Client: A serine on one strand of my target, a PilZ domain-containing protein, meets two loops of my nanobody at once.

The target is: MSLISRLLDHLRSGDMPEERQAARASRPVLEVEIGGYTHRARDWSAGGACIEGFAEAIAIGNILSGRLSWANDRRKLAFTAEVMRLDPGGAVALRWLDLPLAFQQEMEAHIG

The starting binder is: EVQLVESGGGLVKPGGSLRLSCAASGFTFSFFIMAWFRQAPGKEREFVSAILAAGSSDYADSVKGRFTISRDNAKNSLYLQMNSLRAEDTAVYYCARLNRLNRRNLQGGFGYWGQGTLVTVSS

Folding the sequences together gives this model.
């Protein structure tokens, strides 16, 4: 099944429910690579992340893709996310749509 | 202003190859999932291939193994290498950018489209 097809299946499942709204963490540092630039997340959870210094021409609802890594870790895995909020100071709140299982498990284990 | 401009279409014999290009401007290309669609005469527009910004790609079953999507984020360009072309590949090919997910269909989530480039596969 394709990445895009998986994203559509998540929406069709009526998945309003279980939001991955665990407590946010700032450590370990999560690196979010979008557009060839690596951003360090201010905070993250299994449900999403907030990154700063990201103030380009995007809109709420846009679907972005990139790669995730823990800082100083060579493993990078692809993700997709939806833009949920744009703050005037250039912070962007992202909701994960297709989060690699390995990162989901690591994030959940860290938070509890 | 978002612009997508396709090129590289033309007439080719069955079994031949073509490489399509799409020049993107007016947005940060490297943020977005990009795709190719095609529309044959008298038919509905159909999905051909998509590529994430990080390079993972997806293909319609009818072109899998024959077509390769790629992107060059530094050049704001999207490509479709089409090999082993068949008469059934004859269509206008469109470059498109995914804006939002559409619960009803994949195509409806694509908010910007090029004018298209014609590919004709004929003896």
């Amino acid at each position: 099944m394709s990445l895009i097809s998986r994203l559509l299946d998540h929406l069709r499942s009526g998945d309003m429910p279980e939001e991955r709204q665990a407590a946010r963490a700032s450590r370990p540092v999560l690196e979010v690579e979008i557009g060839g630039y690596t951003h360090r997340a201010r905070d993250w959870s299994a449900g999403g992340a907030c990154i700063e210094g990201f103030a380009e021409a995007i809109a709420i609802g846009n679907i972005l893709s990139g790669r995730l890594s823990w800082a100083n870790d060579r493993r990078k895995l692809a993700f997709t996310a939806e833009v949920m909020r744009l703050d005037p100071g250039g912070a962007v709140a992202l909701r994960w749509l297709d989060l690699p299982l390995a990162f989901q498990q690591e994030m959940e284990a860290h938070i509890g | 202003e978002v612009q997508l401009v396709e090129s590289g279409g033309g007439l080719v014999k069955p079994g031949g190859s073509l490489r399509l290009s799409c020049a993107a401007s007016g947005f940060t290309f490297s943020f977005f999932i990009m795709a190719w669609f095609r529309q044959a005469p008298g038919k509905e527009r159909e999905f051909v291939s998509a590529i994430l910004a990080a390079g993972s790609s997806d293909y319609a079953d009818s072109v899998k193994g024959r077509f390769t999507i790629s992107r060059d984020n530094a050049k704001n360009s999207l490509y479709l290498q089409m090999n082993s072309l068949r008469a059934e590949d004859t269509a206008v090919y469109y470059c498109a950018r995914l804006n939002r997910l559409n619960r009803r269909n994949l195509q409806g989530g694509f908010g910007y489209w090029g004018q298209g480039t014609l590919v004709t596969v004929s003896s």

How do they fit together?

Consultant: That serine, target S65, hydrogen-bonds to the backbones of binder F31 in CDR1 and A53 in CDR2. CDR3 pairs with the same strand at target I63 and reaches the target's helical L7 and L11. All structures and binding effects here are predictions from modelled interfaces, not measurements. Numbering is sequential along each chain, without an antibody scheme. Each candidate alters the best binder so far, the template.

Client: Does D to I at position 58 hurt binding?

Consultant: Yes, predicted binding suffers badly. Binder D58 hydrogen-bonds to target S2, which isoleucine's side chain cannot do. That loss may matter, though the candidate has no reliable pose to confirm it. D58 stays.

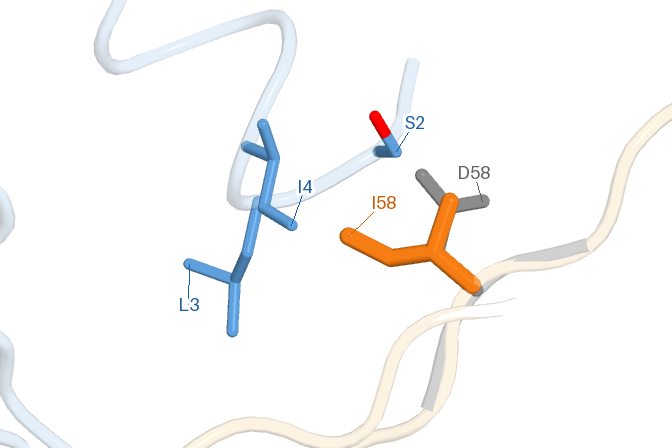
D to I at position 58, overlaid on the template's pose near target S2, L3 and I4, with the old side chain gray, the new orange and target residues blue. Dashes in these pictures mark polar contacts in a single prediction; a bond that most other predictions lack is treated as absent in the text.

Client: Does combining L to I at position 52, N to E at 99 and R to G at 100 enhance binding?

Consultant: No, it reduces predicted binding, so the template stands. I52 keeps target L3 and S65 but loses T80. E99 drops the backbone pairing with target I63, and G100 loses arginine's hydrogen bond to the target's I60 backbone. A looser hold on the strand is plausible, but no single substitution can be blamed.

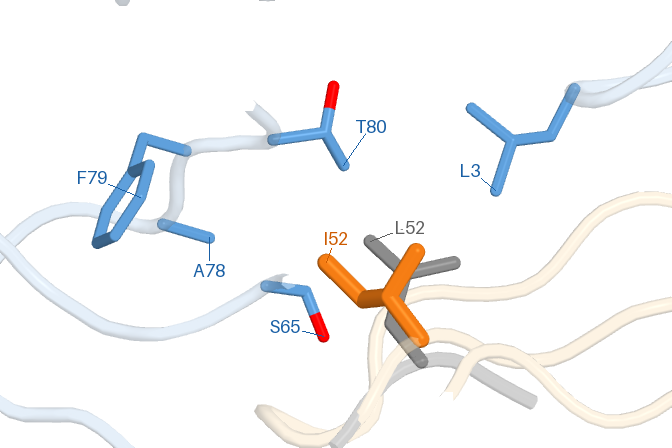
L to I at position 52, with target L3, S65 and T80.

Client: Is binding preserved, improved or reduced after I to L at position 33, A to G at 53 and L to M at 98?

Consultant: Reduced, by prediction, and none is kept. L33 remains marginal, and M98 still rests against target I63. G53 keeps its backbone bond to target S65 but, lacking a methyl group, no longer packs there. Packing against target G35, L64 and R67 also recedes, so the cost may be shared.

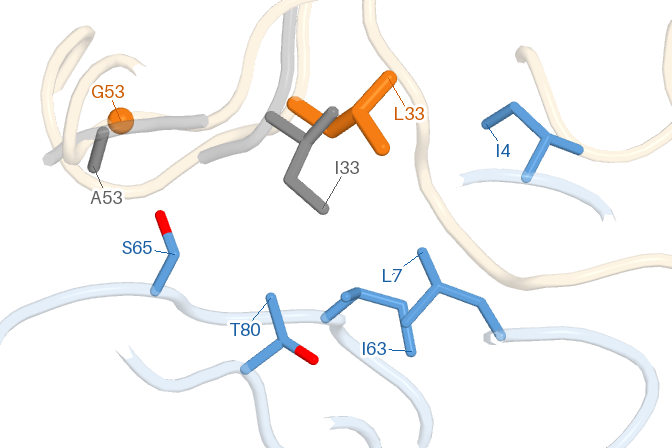
I to L at position 33 and A to G at 53, with target L7, I63 and S65.

Client: Which binds more tightly, the template or a candidate with F to Y at position 32, N to Q at 99 and R to S at 103?

Consultant: The template, by a wide predicted margin. Y32 gains a hydrogen bond to target N62 but leaves L64. Q99 loses the backbone bonds to target N62 and I63, and the short S103 loses the bond to target L11. These losses may together outweigh the new bond.

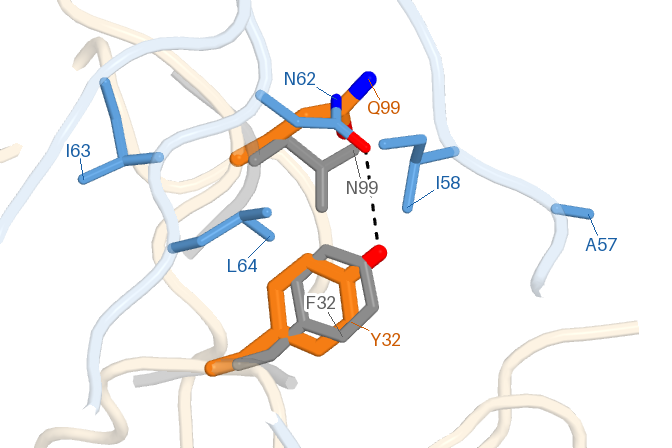
F to Y at position 32 and N to Q at 99, with target N62, I63 and L64.

Client: How would D to Y at position 58 change engagement with the target?

Consultant: It sharply weakens predicted engagement, and no dependable pose emerges. With both isoleucine and tyrosine failing, I infer that this spot beside target S2 prefers a compact, charged hydrogen-bond acceptor. The template keeps aspartate.

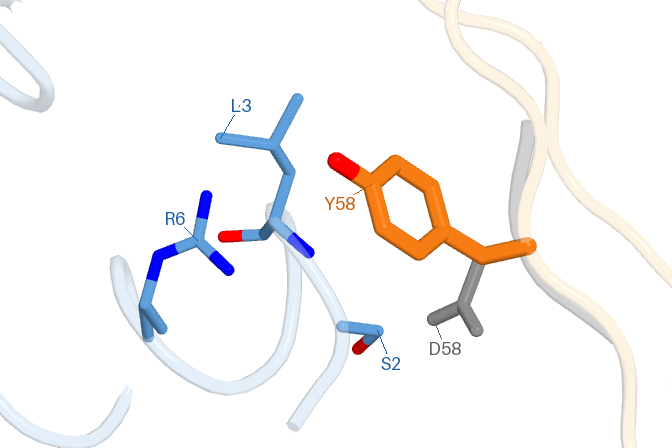
D to Y at position 58, overlaid on the template's pose near target S2, L3 and R6.

Client: If built, would S to G at position 56, R to P at 100 and R to K at 103 beat the template?

Consultant: Probably not; it is predicted to fall far short. S56 only grazes target A78, but the arginines bond to the target backbone at I60 and L11. Proline restricts a loop and lysine offers fewer hydrogen-bond donors, yet without a trustworthy pose the cause stays open.

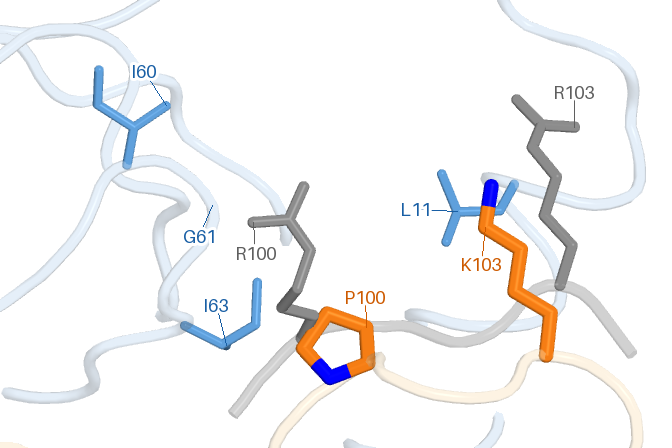
R to P at position 100 and R to K at 103, overlaid on the template's pose near target L11, I60 and G61.

Client: Does R to H at position 97 hurt binding?

Consultant: Yes, severely in the prediction, so R97 stays. It only brushes target N62, and the candidate cannot be placed with confidence. The contacts don't explain this; perhaps arginine supports the shape of CDR3.

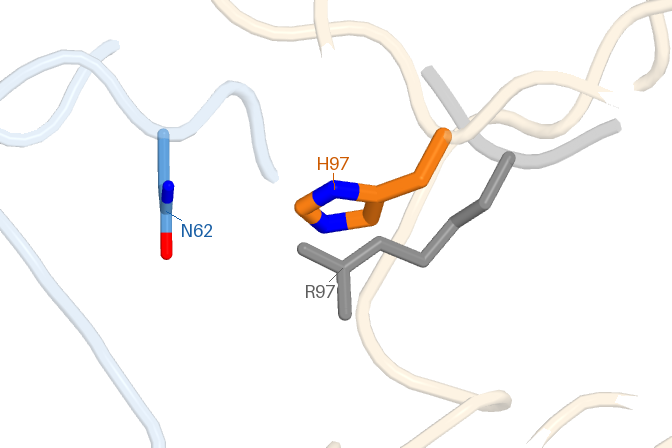
R to H at position 97, with target N62.

Client: Does L to Y at position 98 enhance binding?

Consultant: No, expected binding drops steeply, and L98 stays. This CDR3 leucine lies against target I63, a good match of aliphatic side chains. The candidate finds no convincing pose, possibly because a larger ring with a polar tip cannot fit there.

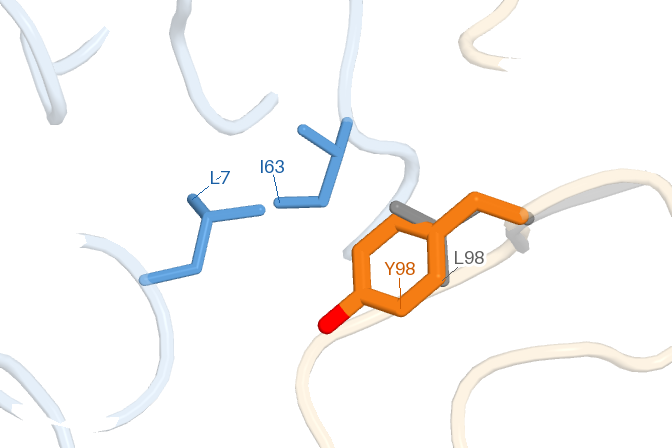
L to Y at position 98, with target L7 and I63.

Client: Is binding preserved, improved or reduced following F to A at position 31?

Consultant: Greatly improved, by prediction, and this becomes the template. Alanine gives up the ring's contacts with target I34, G35, F54 and I58 but keeps the backbone bond to S65. Binder T28 now meets target G35 and hydrogen-bonds to E56, while binder L52 slips off target S65. The ring may have kept CDR1 from settling, despite its many contacts.

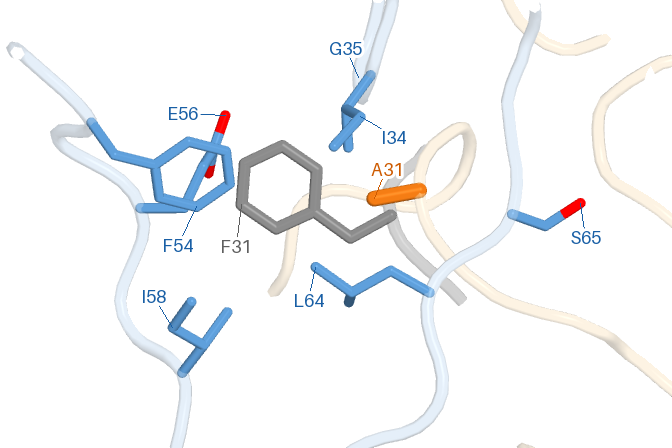
F to A at position 31, with target I34, G35, F54, E56 and S65.

Client: Compare the template with S to G at position 30, S to D at 56 and L to I at 101. Which binds more tightly?

Consultant: The candidate is predicted to, and all three substitutions carry forward. G30 eases away from target G35, while D56 skims target L3 and A78 where serine had no steady contact. I101 keeps target L7, L11 and I63 and adds L97. Its branching may suit that hydrophobic patch, but the credit cannot be divided.

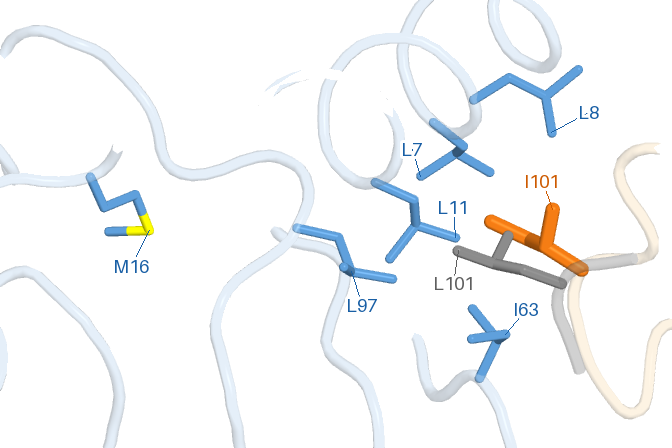
L to I at position 101, with target L7, L11, I63 and L97.

Client: How would A to R at position 31 change engagement?

Consultant: It greatly weakens modelled engagement, so A31 stays. Arginine keeps the bond to target S65, lies against I34, F54 and L64, bonds to the A57 backbone and forms a salt bridge with E56. However, binder T28 loses its packing on target E56. As with phenylalanine, bulk here seems to cost more than its contacts repay.

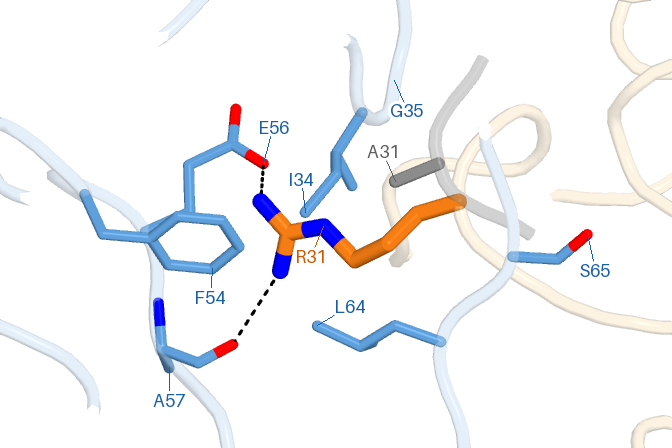
A to R at position 31, with target I34, F54, E56, A57 and L64.

Client: Would L to H at position 52, if built, beat the template?

Consultant: Probably not; they are predicted to be even, and L52 stays. Leucine touches target L3 and T80. Histidine keeps target L3, adds S65, G66 and A78, and hydrogen-bonds to T80 and the F79 backbone. Binder D56 also gains a salt bridge with target R6. The cost of stripping water from polar groups may cancel these gains.

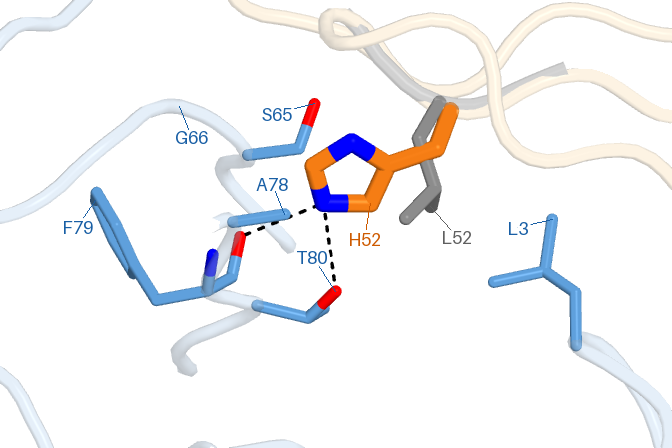
L to H at position 52, with target L3, S65, F79 and T80.

Client: Does N to G at position 105 hurt binding?

Consultant: No, it is predicted to help, and this becomes the template. N105 has no steady target contact, and glycine only brushes target L11 and R12. The gains lie elsewhere: binder I33 settles against target I63 and L64, and binder D58 against target L8. Glycine's backbone freedom in CDR3 may let the whole binder sit better.

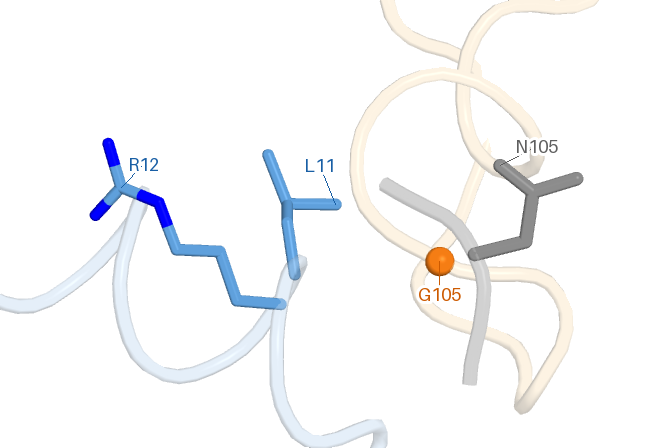
N to G at position 105, with the earlier binder overlaid on the new pose near target L11 and R12.

Client: Does combining G to S at position 30, D to E at 58 and I to L at 101 enhance binding?

Consultant: No, computed binding falls, and the template stands. S30 regains target G35, and E58 keeps aspartate's current partners, target I4, S5 and L8. L101 trades target H10 and G14 for P17 and L97. Binder I33 loses target L7, I63 and L64, which may explain the decline without showing which substitution causes it.

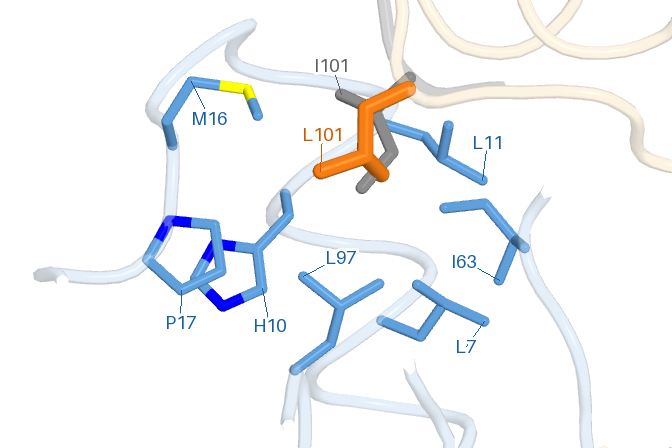
I to L at position 101, with target H10, L11, M16, P17 and L97.

Client: Is binding preserved, improved or reduced after R to Q at position 100?

Consultant: Preserved, by prediction, and the template keeps R100. Glutamine loses the hydrogen bond to the target's I60 backbone and only grazes target L11, G61 and I63. That suggests neither the bond nor the positive charge is essential here.

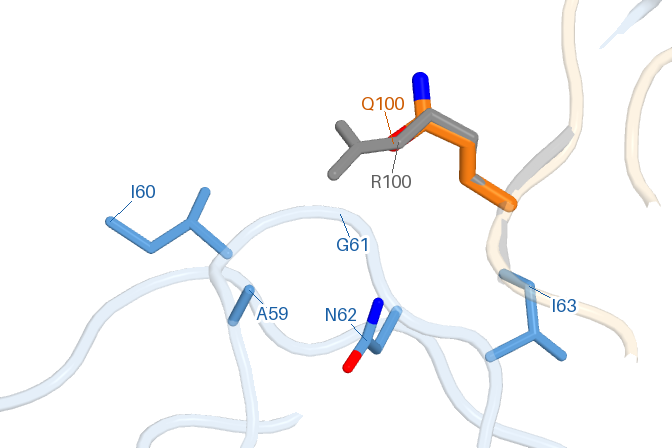
R to Q at position 100, with target I60, G61 and I63.

Client: Which binds more tightly, the template or the candidate with F to L at position 32?

Consultant: The template, by a large computed margin. F32 spans target I58, N62 and L64, whereas leucine scarcely reaches I63 and L64. Binder T28 also loses target G35. Hydrophobicity alone seems insufficient; this surface probably needs the ring's breadth.

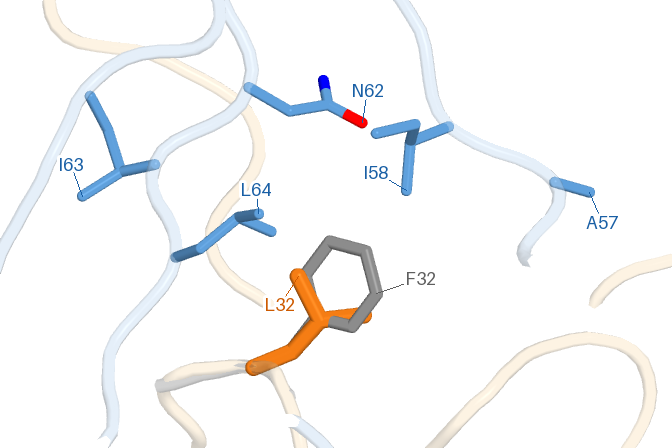
F to L at position 32, with target I58, N62 and L64.

Client: How would T to H at position 28, A to V at 31 and G to W at 105 change engagement?

Consultant: They weaken predicted engagement greatly, and none is kept. In the template, T28 lies against target G35 and E56, A31 bonds to target S65, and G105 sits near target L11 and R12. Each substitution adds bulk, so crowding is plausible, but there is no credible pose and their effects cannot be separated.

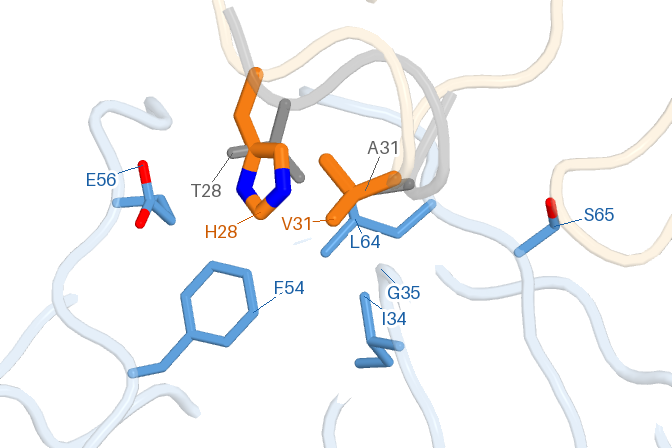
A to V at position 31 and T to H at 28, with target G35, E56 and S65.

Client: Which design comes out best overall?

Consultant: The one carrying S to G at position 30, F to A at 31, S to D at 56, L to I at 101 and N to G at 105. It is predicted to bind far better than the start, with a confidently modelled interface.

Its sequence is: EVQLVESGGGLVKPGGSLRLSCAASGFTFGAFIMAWFRQAPGKEREFVSAILAAGDSDYADSVKGRFTISRDNAKNSLYLQMNSLRAEDTAVYYCARLNRINRRGLQGGFGYWGQGTLVTVSS

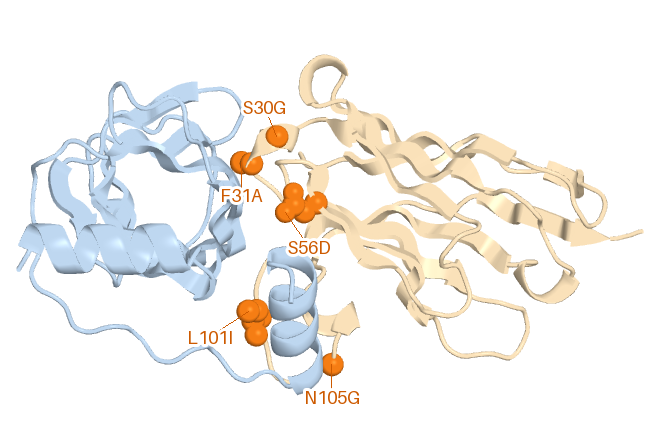
The whole final complex, with the target pale blue, the binder pale orange and side chains that differ from the start as orange spheres.

Client: So what does this target want from a binder?

Consultant: The predictions favor backbone hydrogen bonds along the target's strand: binder A31 and A53 to S65, binder A54 to R67, and binder N99 to N62 and I63. Hydrophobic side chains surround them. The binder's F32 ring covers target I58 and L64, while its aliphatic I33, L98 and I101 share the patch around target L7, L11 and I63.

At the target's helix, they favor a compact acid, binder D58, which bonds to target S5 and lies against I4 and L8. Binder L106 and F110 cover target L11, and binder R103 forms a salt bridge with target D15, though none of these three is varied alone.

They also favor small residues, alanine at binder position 31 and glycine at 105, while tolerating histidine at 52 and glutamine at 100. They argue against bulk at 31, leucine at 32, isoleucine or tyrosine at 58, histidine at 97 and tyrosine at 98. Extra contacts from one side chain appear to matter less than letting the surrounding loops settle against the target.